# Tuning a minibinder against adenosylmethionine decarboxylase

The target was adenosylmethionine decarboxylase.

Target sequence: MDTFGPHLTLDLNDCNPEKLSDFDLVFEVLDQLPDMIGMTKITQPYVFKYSGLVPEDKGITGFVVIAESHISIHTFQEKNYVFIDLFSCKHFDYEFAQQYLIDVFESKKPTVNVLMRGLDFPREVAEEATKNGKLVMPALAAE

Starting binder: RLVFYEQISAELRRRIEASVARARAAGDETMLHRFQVLLNRKGGKGFPDLLRALVNFYERLVQ

Predicted structure:
């Protein structure tokens, strides 16, 4: 991986509804996954049961803020579906994260996307600090 | 060395022990850390489910 800021999205269809309705499971995923991929939580997980206006859309919604961004989970247990977002401005093992989460929720029809965000994000070049983050990519000769 | 806080099937326990031993022999510090994170967790109802997912991942990784 040659960029910073991967955003992993998982749209997991055909999951085990017992896992999608398990409040403690969702909390434990959010609580443990950051350390397993080298990220530092800056909040505890916040996890809520949601019954909504339409009973079929009930589920669990949770997120955790990490120093590098966030992880969020939204389950729809009556539909055997979960949406997961894992965004970080720091590289992480998203191949592990995606397969591990697929196994946790036992999805039989996962859709996985990884989007590299912040290609022009300003950051320090290896040997010296620079204020021209975008210049790192377009040849370092600018300015 | 390995501490199991909840009833874990004999099958899952054997797979965890084998996976940890393999990771140690291979010097796979990343996977050892991941197993340790989950094995140090006390009282979580999702504990066996998370360990199963991690063992499944590792077994596929090493064939």
């Amino acid at each position: 991986m040659d960029t910073f800021g991967p955003h992993l999205t998982l749209d997991l269809n055909d999951c085990n509804p017992e896992k999608l309705s398990d409040f403690d499971l969702v909390f434990e995923v959010l609580d443990q996954l950051p350390d397993m991929i080298g990220m530092t939580k800056i909040t505890q997980p916040y996890v809520f049961k949601y019954s909504g206006l339409v009973p079929e859309d009930k589920g669990i919604t949770g997120f955790v803020v990490i120093a590098e961004s966030h992880i969020s989970i939204h389950t729809f247990q009556e539909k055997n579906y979960v949406f997961i977002d894992l965004f970080s401005c720091k590289h992480f093992d998203y191949e592990f994260a995606q397969q591990y989460l697929i196994d946790v929720f036992e999805s039989k029809k996962p859709t996985v996307n990884v989007l590299m965000r912040g290609l022009d994000f300003p950051r320090e070049v290896a040997e010296e600090a620079t204020k021209n983050g975008k210049l790192v990519m377009p040849a370092l000769a600018a300015e | 060395r390995l501490v199991f806080y909840e009833q874990i099937s004999a099958e899952l326990r054997r797979r965890i022990e084998a996976s940890v031993a393999r990771a140690r022999a291979a010097g796979d510090e990343t996977m050892l850390h991941r197993f340790q994170v989950l094995l140090n967790r006390k009282g979580g109802k999702g504990f066996p489910d998370l360990l199963r997912a991690l063992v499944n991942f590792y077994e596929r990784l090493v064939q």

All structures and changes in binding described here were predicted by computer, and none was measured.

## 1. V37R and F57N

The first mutant combined V37R with F57N and was predicted to bind more weakly than the starting binder. The binder's Val37 had rested against target Gln32, Asp35 and Met36. Arg37 formed a hydrogen bond to Gln32 and a salt bridge to Asp35, but it left Met36 and brought its positive charge near the target's Lys41.

Binder Asn57 kept phenylalanine's contact with target Phe96 but lost Gln99, and binder His33 lost its hydrogen bond to the Asp35 backbone. The new polar contacts apparently did not repay these costs, and the starting binder remained the working design.

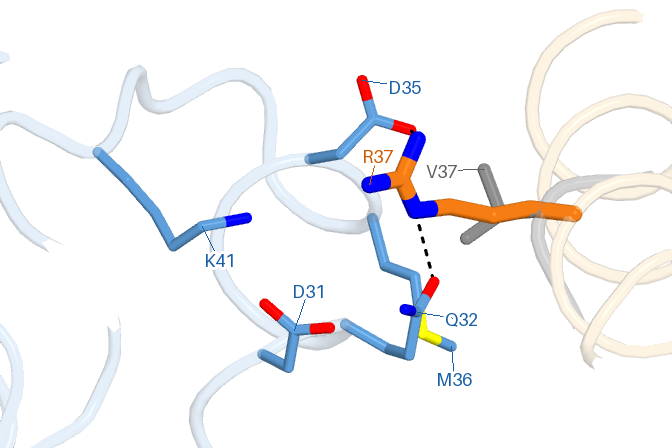
V37R, with the old side chain in gray, the new one in orange, and target Asp31, Gln32, Asp35, Met36 and Lys41 in blue. Throughout, dashed lines are the polar contacts of just the one model drawn; only those that persist from model to model count as bonds in the text.

## 2. A53E and R60L

With A53E and R60L, the binder was predicted to bind far more weakly. In its third helix, Ala53 had fitted against target Tyr100, Asp103 and Val104, while Arg60 formed a salt bridge with Asp103. The mutant could not be placed reliably, so its contacts were unknown. Plausibly, adding a negative charge beside Asp103 while removing its positive partner turned attraction into repulsion. Both swaps were dropped.

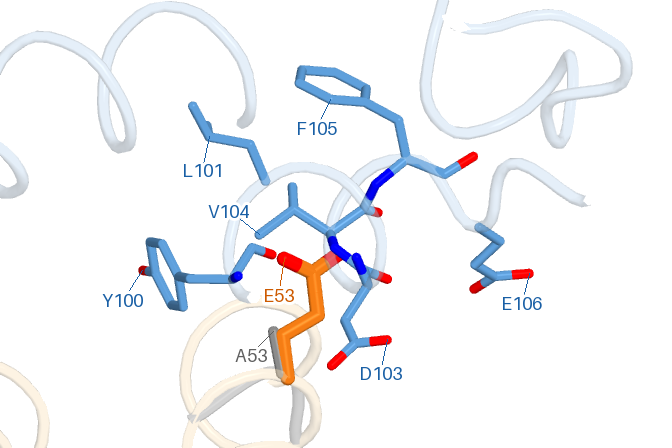
A53E laid onto the working design's pose, near target Tyr100, Asp103, Val104 and Glu106.

## 3. R34Y and F57K

Pairing R34Y with F57K made predicted binding far weaker. Arg34, in the binder's second helix, had hydrogen-bonded to the backbone of target Met36, lain against Met36 and Phe96, and formed a salt bridge with Asp93. Arginine suits such a spot because its long hydrocarbon stem ends in a charged hydrogen-bond donor.

No dependable bound arrangement emerged for this mutant, which was discarded. Losing Arg34's charge, the Phe57 ring beside target Phe96, or both could have been responsible.

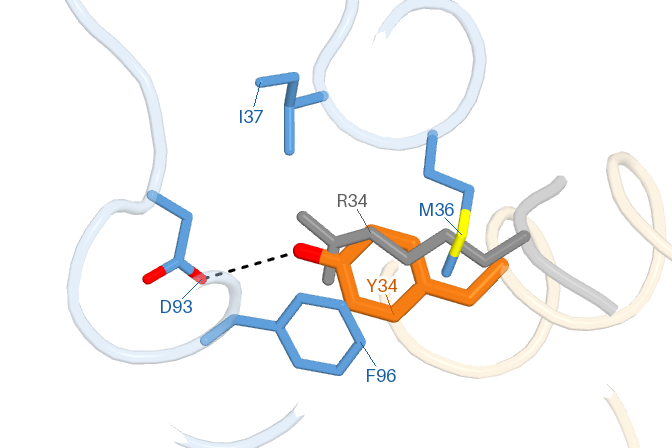
R34Y beside target Met36, Ile37, Asp93 and Phe96.

## 4. R34Q and L54I

The mutant carrying R34Q and L54I was also expected to bind far more weakly, and it was set aside. Its position on the target was uncertain. Glutamine lacks the charge that binder Arg34 had offered target Asp93. Isoleucine branches closer to the backbone than leucine, which may have spoiled binder Leu54's fit against target Met36 and Phe96. The two effects could not be separated.

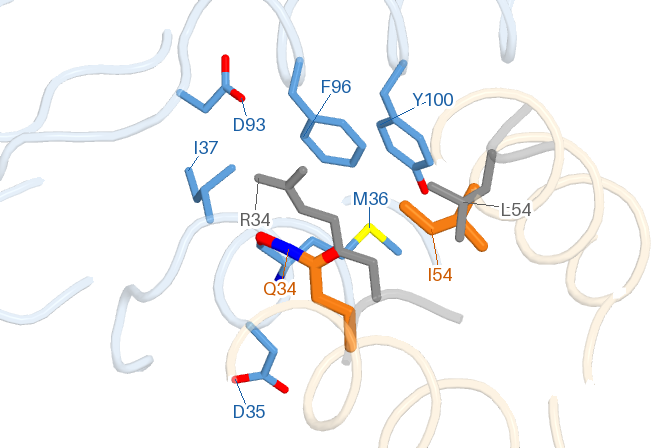
R34Q and L54I among target Asp35, Met36, Asp93, Phe96 and Tyr100.

## 5. R34Y and L38V

R34Y was next paired with L38V, and the binder was again predicted to bind far more weakly. Its Tyr34 still lay against target Met36 and Phe96, but without the backbone hydrogen bond or the Asp93 salt bridge. Binder Leu38 had reached target Gln32 and Met36, whereas the shorter valine reached only Met36. Binder His33 gained contact with Met36 and lost a hydrogen bond to target Asp35.

This suggested that packing alone could not replace arginine's polar interactions, although L38V may have shared the blame. The working design stayed as it was.

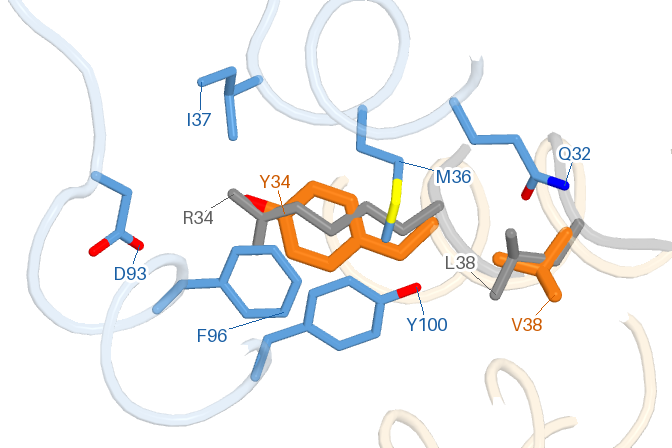
R34Y and L38V with target Gln32, Met36, Asp93, Phe96 and Tyr100.

## 6. H33N and F47L

The swaps H33N and F47L gave a mutant predicted to bind more tightly. The swapped residues themselves explained little. Binder His33 had hydrogen-bonded to target Asp35, while Asn33 had no persistent partner. In the binder's loop, Phe47 had made no lasting contact, and Leu47 only grazed target Glu28.

Elsewhere, binder Arg41 and Leu50 gained contact with target Gln32 as binder Val37 lost it. Leu50 also gained a backbone hydrogen bond to target Tyr100 while leaving Leu25 and Val104. The benefit may have come from this resettling, and the mutant became the working design.

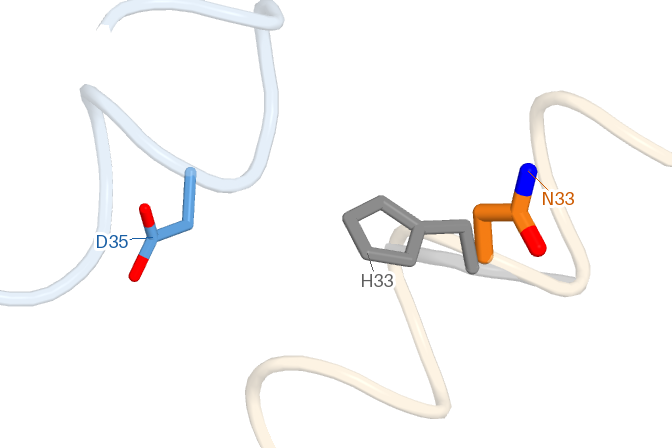
H33N next to target Asp35.

## 7. R1N and F57Y

R1N with F57Y left predicted binding essentially unchanged. Binder position 1 had no stable target contact as either residue. Tyr57 lay against target Phe96 and Gln99 just as phenylalanine had, suggesting that either aromatic ring could serve. Binder Arg41 lost its packing against target Glu28 at no evident net cost. The mutant was not adopted.

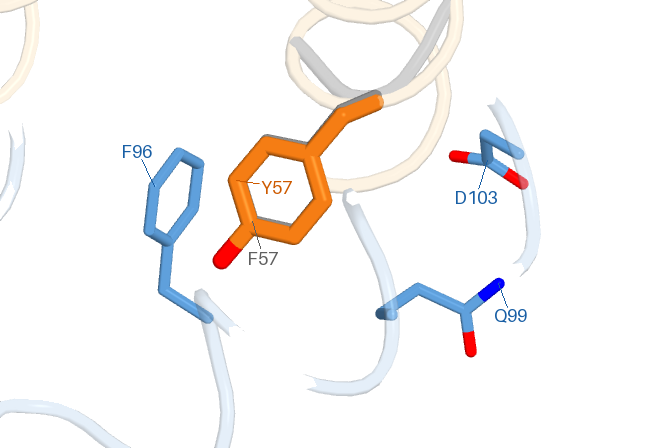
F57Y beside target Phe96, Gln99 and Asp103.

## 8. R1N and L61K

The R1N and L61K mutant was predicted to bind about as tightly as the working design. Neither binder position engaged the target consistently before or after, which probably explained the indifference. Binder Asp49 stopped packing against target Lys19, and neither swap was kept.

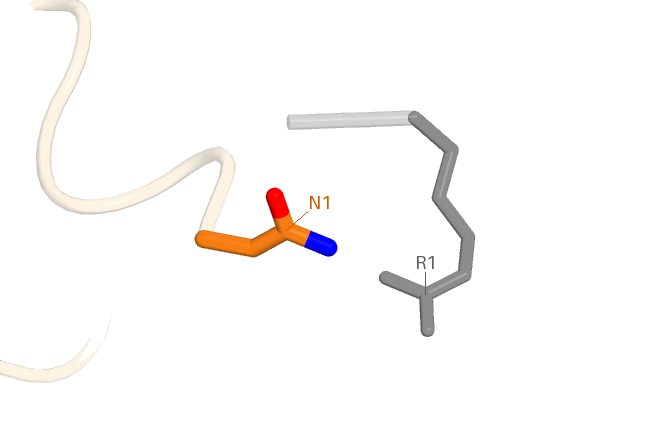
R1N, with the old binder laid onto the new pose and no target residue near enough to draw.

## 9. L50G and F57M

Introducing L50G and F57M weakened predicted binding. Binder Leu50 had nestled against target Glu28, Val29 and Gln32 and made a backbone hydrogen bond to Tyr100. Glycine, with no side chain, merely brushed Tyr100, and binder Leu54 lost contact with that ring.

Binder Met57 kept target Phe96 and Gln99 and added Tyr100 and Asp103. The emptied space at position 50, along with glycine's tendency to loosen helices, therefore seemed the likelier cause, though neither swap was tested alone. Both were dropped.

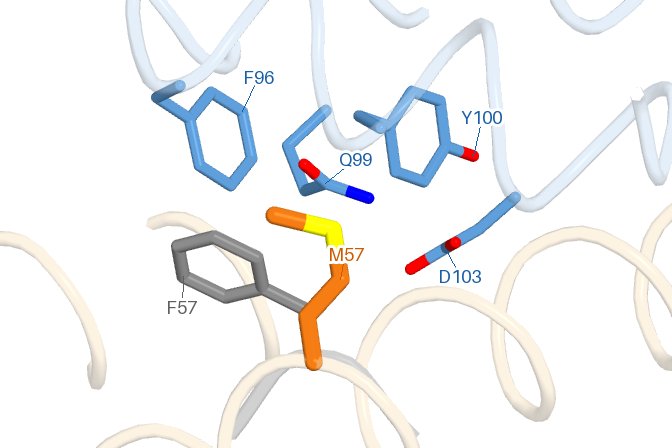
F57M with target Phe96, Gln99, Tyr100 and Asp103.

## 10. G46I and F57Y

With G46I and F57Y, the binder was predicted to bind more tightly. Its Tyr57 preserved the contacts with target Phe96 and Gln99. Its Gly46 had skimmed target Asp24, Leu25 and Glu28, yet Ile46 made no sustained contact at all.

Instead, binder Leu47 settled against target Leu25 and Glu28, and binder Leu50 regained Leu25. Binder Arg41 lost its salt bridge to target Asp31, while binder Lys45 and Asp49 lost packing against target Asp24 and Lys19, respectively. Since F57Y had been neutral alongside R1N, one reading was that isoleucine restricted the loop and so positioned the leucines better. Both swaps entered the working design.

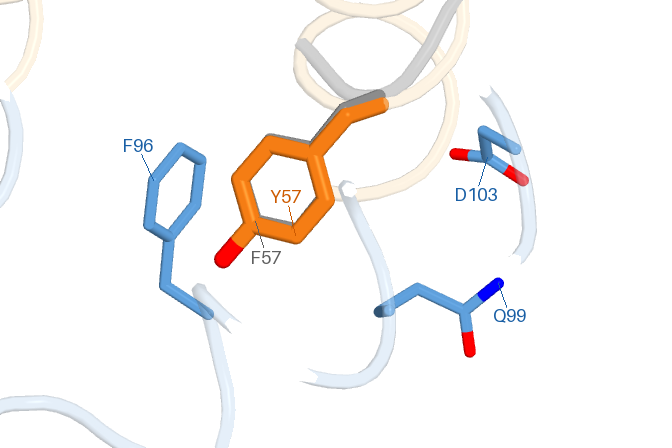
F57Y near target Phe96, Gln99 and Asp103.

## 11. R34K and L50Y

R34K and L50Y together were predicted to make binding far weaker, and no trustworthy complex was obtained. Lysine keeps the charge of binder Arg34 but lacks its flat, branched hydrogen-bonding tip. Tyrosine may have been too bulky for the space binder Leu50 filled among target Leu25, Glu28 and Val104. Either could have mattered, and the working design was retained.

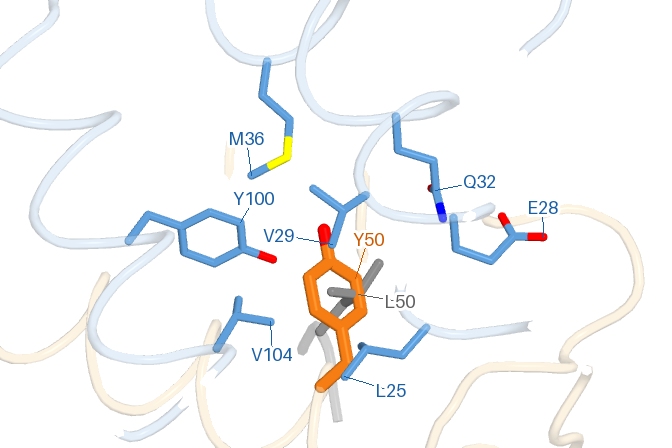
L50Y laid onto the working design's pose, among target Leu25, Glu28, Val29, Tyr100 and Val104.

## 12. R41Q and L47P

The mutant with R41Q and L47P was expected to bind far more weakly. Its contacts could not be assigned with confidence. Glutamine could not have kept binder Arg41's salt bridge to target Glu28, and proline may have bent the loop that held binder Leu47 against target Leu25 and Glu28. Neither swap was carried forward.

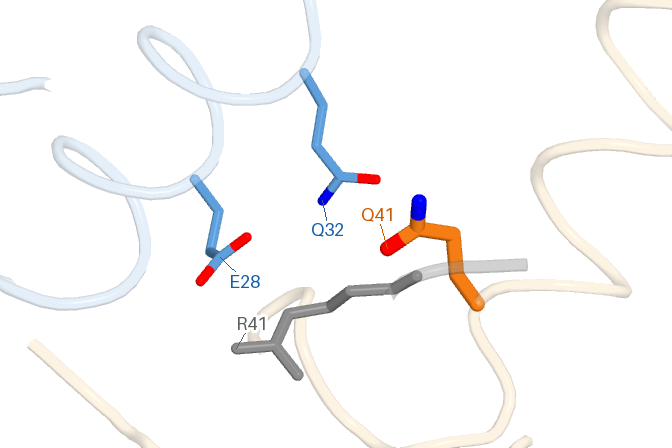
R41Q laid onto the working design's pose, beside target Glu28 and Gln32.

## 13. A53V and Y57L

Combining A53V and Y57L produced a binder predicted to bind more weakly. Its Val53 touched the same target residues as alanine, while Leu57 kept target Gln99 but traded Phe96 for Tyr100. Binder Leu50 and Leu54 lost their respective hydrogen bond and packing with Tyr100.

A salt bridge from binder Lys45 to target Asp24 and contact between Leu50 and target Val29 evidently did not compensate. Extra bulk at position 53 or the missing ring at 57 may have shifted the helix. The mutant was set aside.

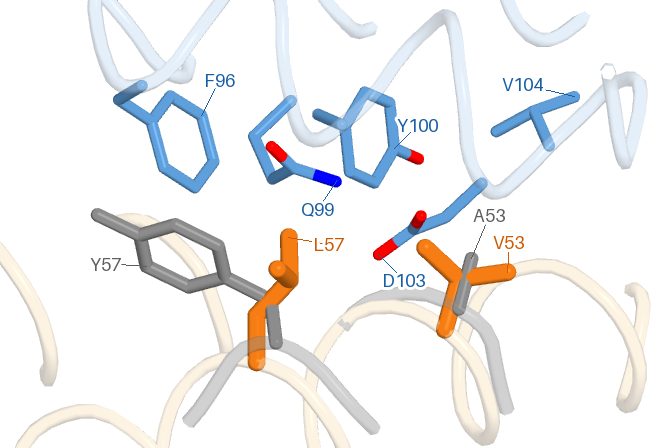
A53V and Y57L with target Phe96, Gln99, Tyr100, Asp103 and Val104.

## 14. N33H and L47M

N33H plus L47M led to weaker predicted binding. In the working design, Asn33 by now hydrogen-bonded to the backbone of target Asp35. Histidine kept that bond and added packing and side-chain hydrogen bonding there. Binder Met47 reached target Asp24 as well as Leu25 and Glu28, and binder Lys45, Asp49 and Leu50 gained contacts with target Asp24, Lys19 and Val29, respectively.

However, binder Leu50 and Leu54 again lost their hold on target Tyr100, and binder Arg41 lost its packing against Glu28. These interactions perhaps mattered more than those gained. Both swaps were discarded.

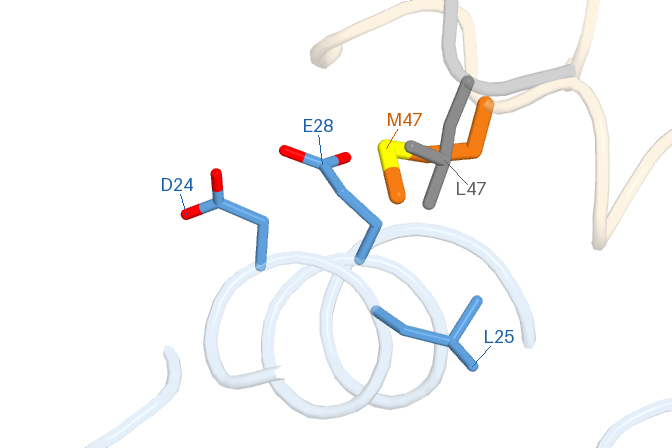
L47M beside target Asp24, Leu25 and Glu28.

## 15. L50I and L54Q

Carrying L50I and L54Q, the binder was predicted to bind far more weakly, with no convincing placement on the target. Its Leu50 and Leu54 had together covered target Leu25, Met36, Phe96, Tyr100 and Val104, a largely hydrophobic surface. Polar glutamine would be costly to bury there, and isoleucine's different shape might also have fitted poorly. The working design stood.

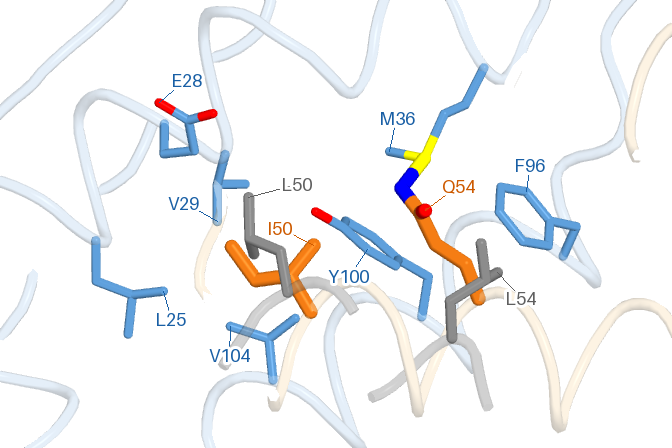
L50I and L54Q among target Leu25, Glu28, Met36, Phe96, Tyr100 and Val104.

## 16. L47M and L61A

The L47M and L61A mutant was predicted to bind more weakly and was not kept. Binder Met47 again added target Asp24 to leucine's contacts, while position 61 stayed disengaged. Binder Arg41 and Lys45 gained salt bridges to target Asp31 and Asp24, and binder Asp49 packed against target Lys19, but Arg41 lost its packing against target Glu28.

The contacts did not clearly explain the outcome. Both Met47 mutants had fared worse, which cast suspicion on methionine without isolating it.

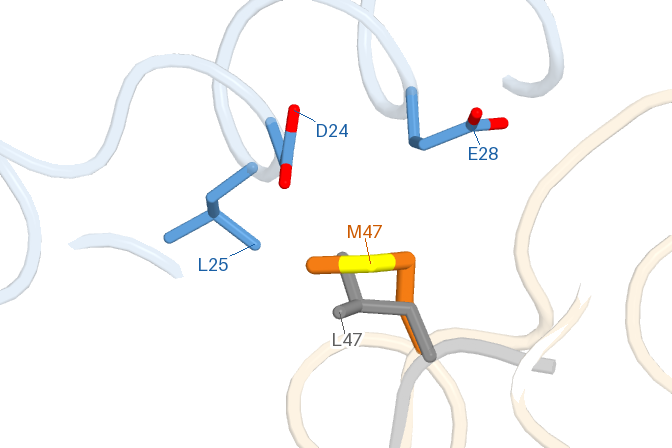
L47M near target Asp24, Leu25 and Glu28.

## The final design

The best design was mutant 10, which carried H33N, G46I, F47L and F57Y. It was predicted to bind far more tightly than the starting binder, with a confidently modelled interface.

Final sequence: RLVFYEQISAELRRRIEASVARARAAGDETMLNRFQVLLNRKGGKILPDLLRALVNYYERLVQ

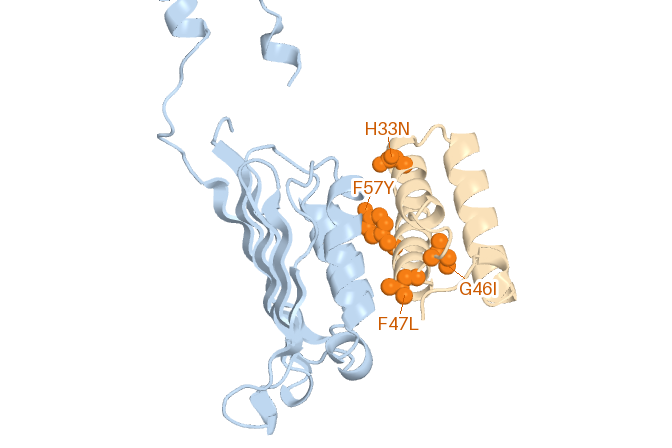
The whole final complex, with the target in pale blue, the binder in pale orange and side chains that differ from the start as orange spheres.

## What this target wants from a binder

The predictions favored a hydrophobic center. Binder Val37 and Leu38 covered target Gln32 and Met36, while binder Leu50, a small Ala53 and Leu54 spanned target Leu25, Phe96, Tyr100 and Val104. An aromatic ring at binder position 57, phenylalanine or tyrosine, met target Phe96 and Gln99.

Around this center, they favored complementary charges, with binder Arg34, Arg41 and Arg60 facing target Asp93, Glu28 and Asp103, respectively. Every mutant that replaced one of these arginines was predicted to bind far more weakly, though each carried a second swap. The gains came from Asn33 with Leu47 and from Ile46 with Tyr57, possibly through better seating of the loop and its neighbors.

The modelled outcomes, all from paired swaps, argued against replacing the binder's interface leucines, putting an acidic or larger residue at position 53, or removing the ring at 57. Added contacts at the rim did not rescue predicted binding when the grip on target Tyr100 or Glu28 loosened.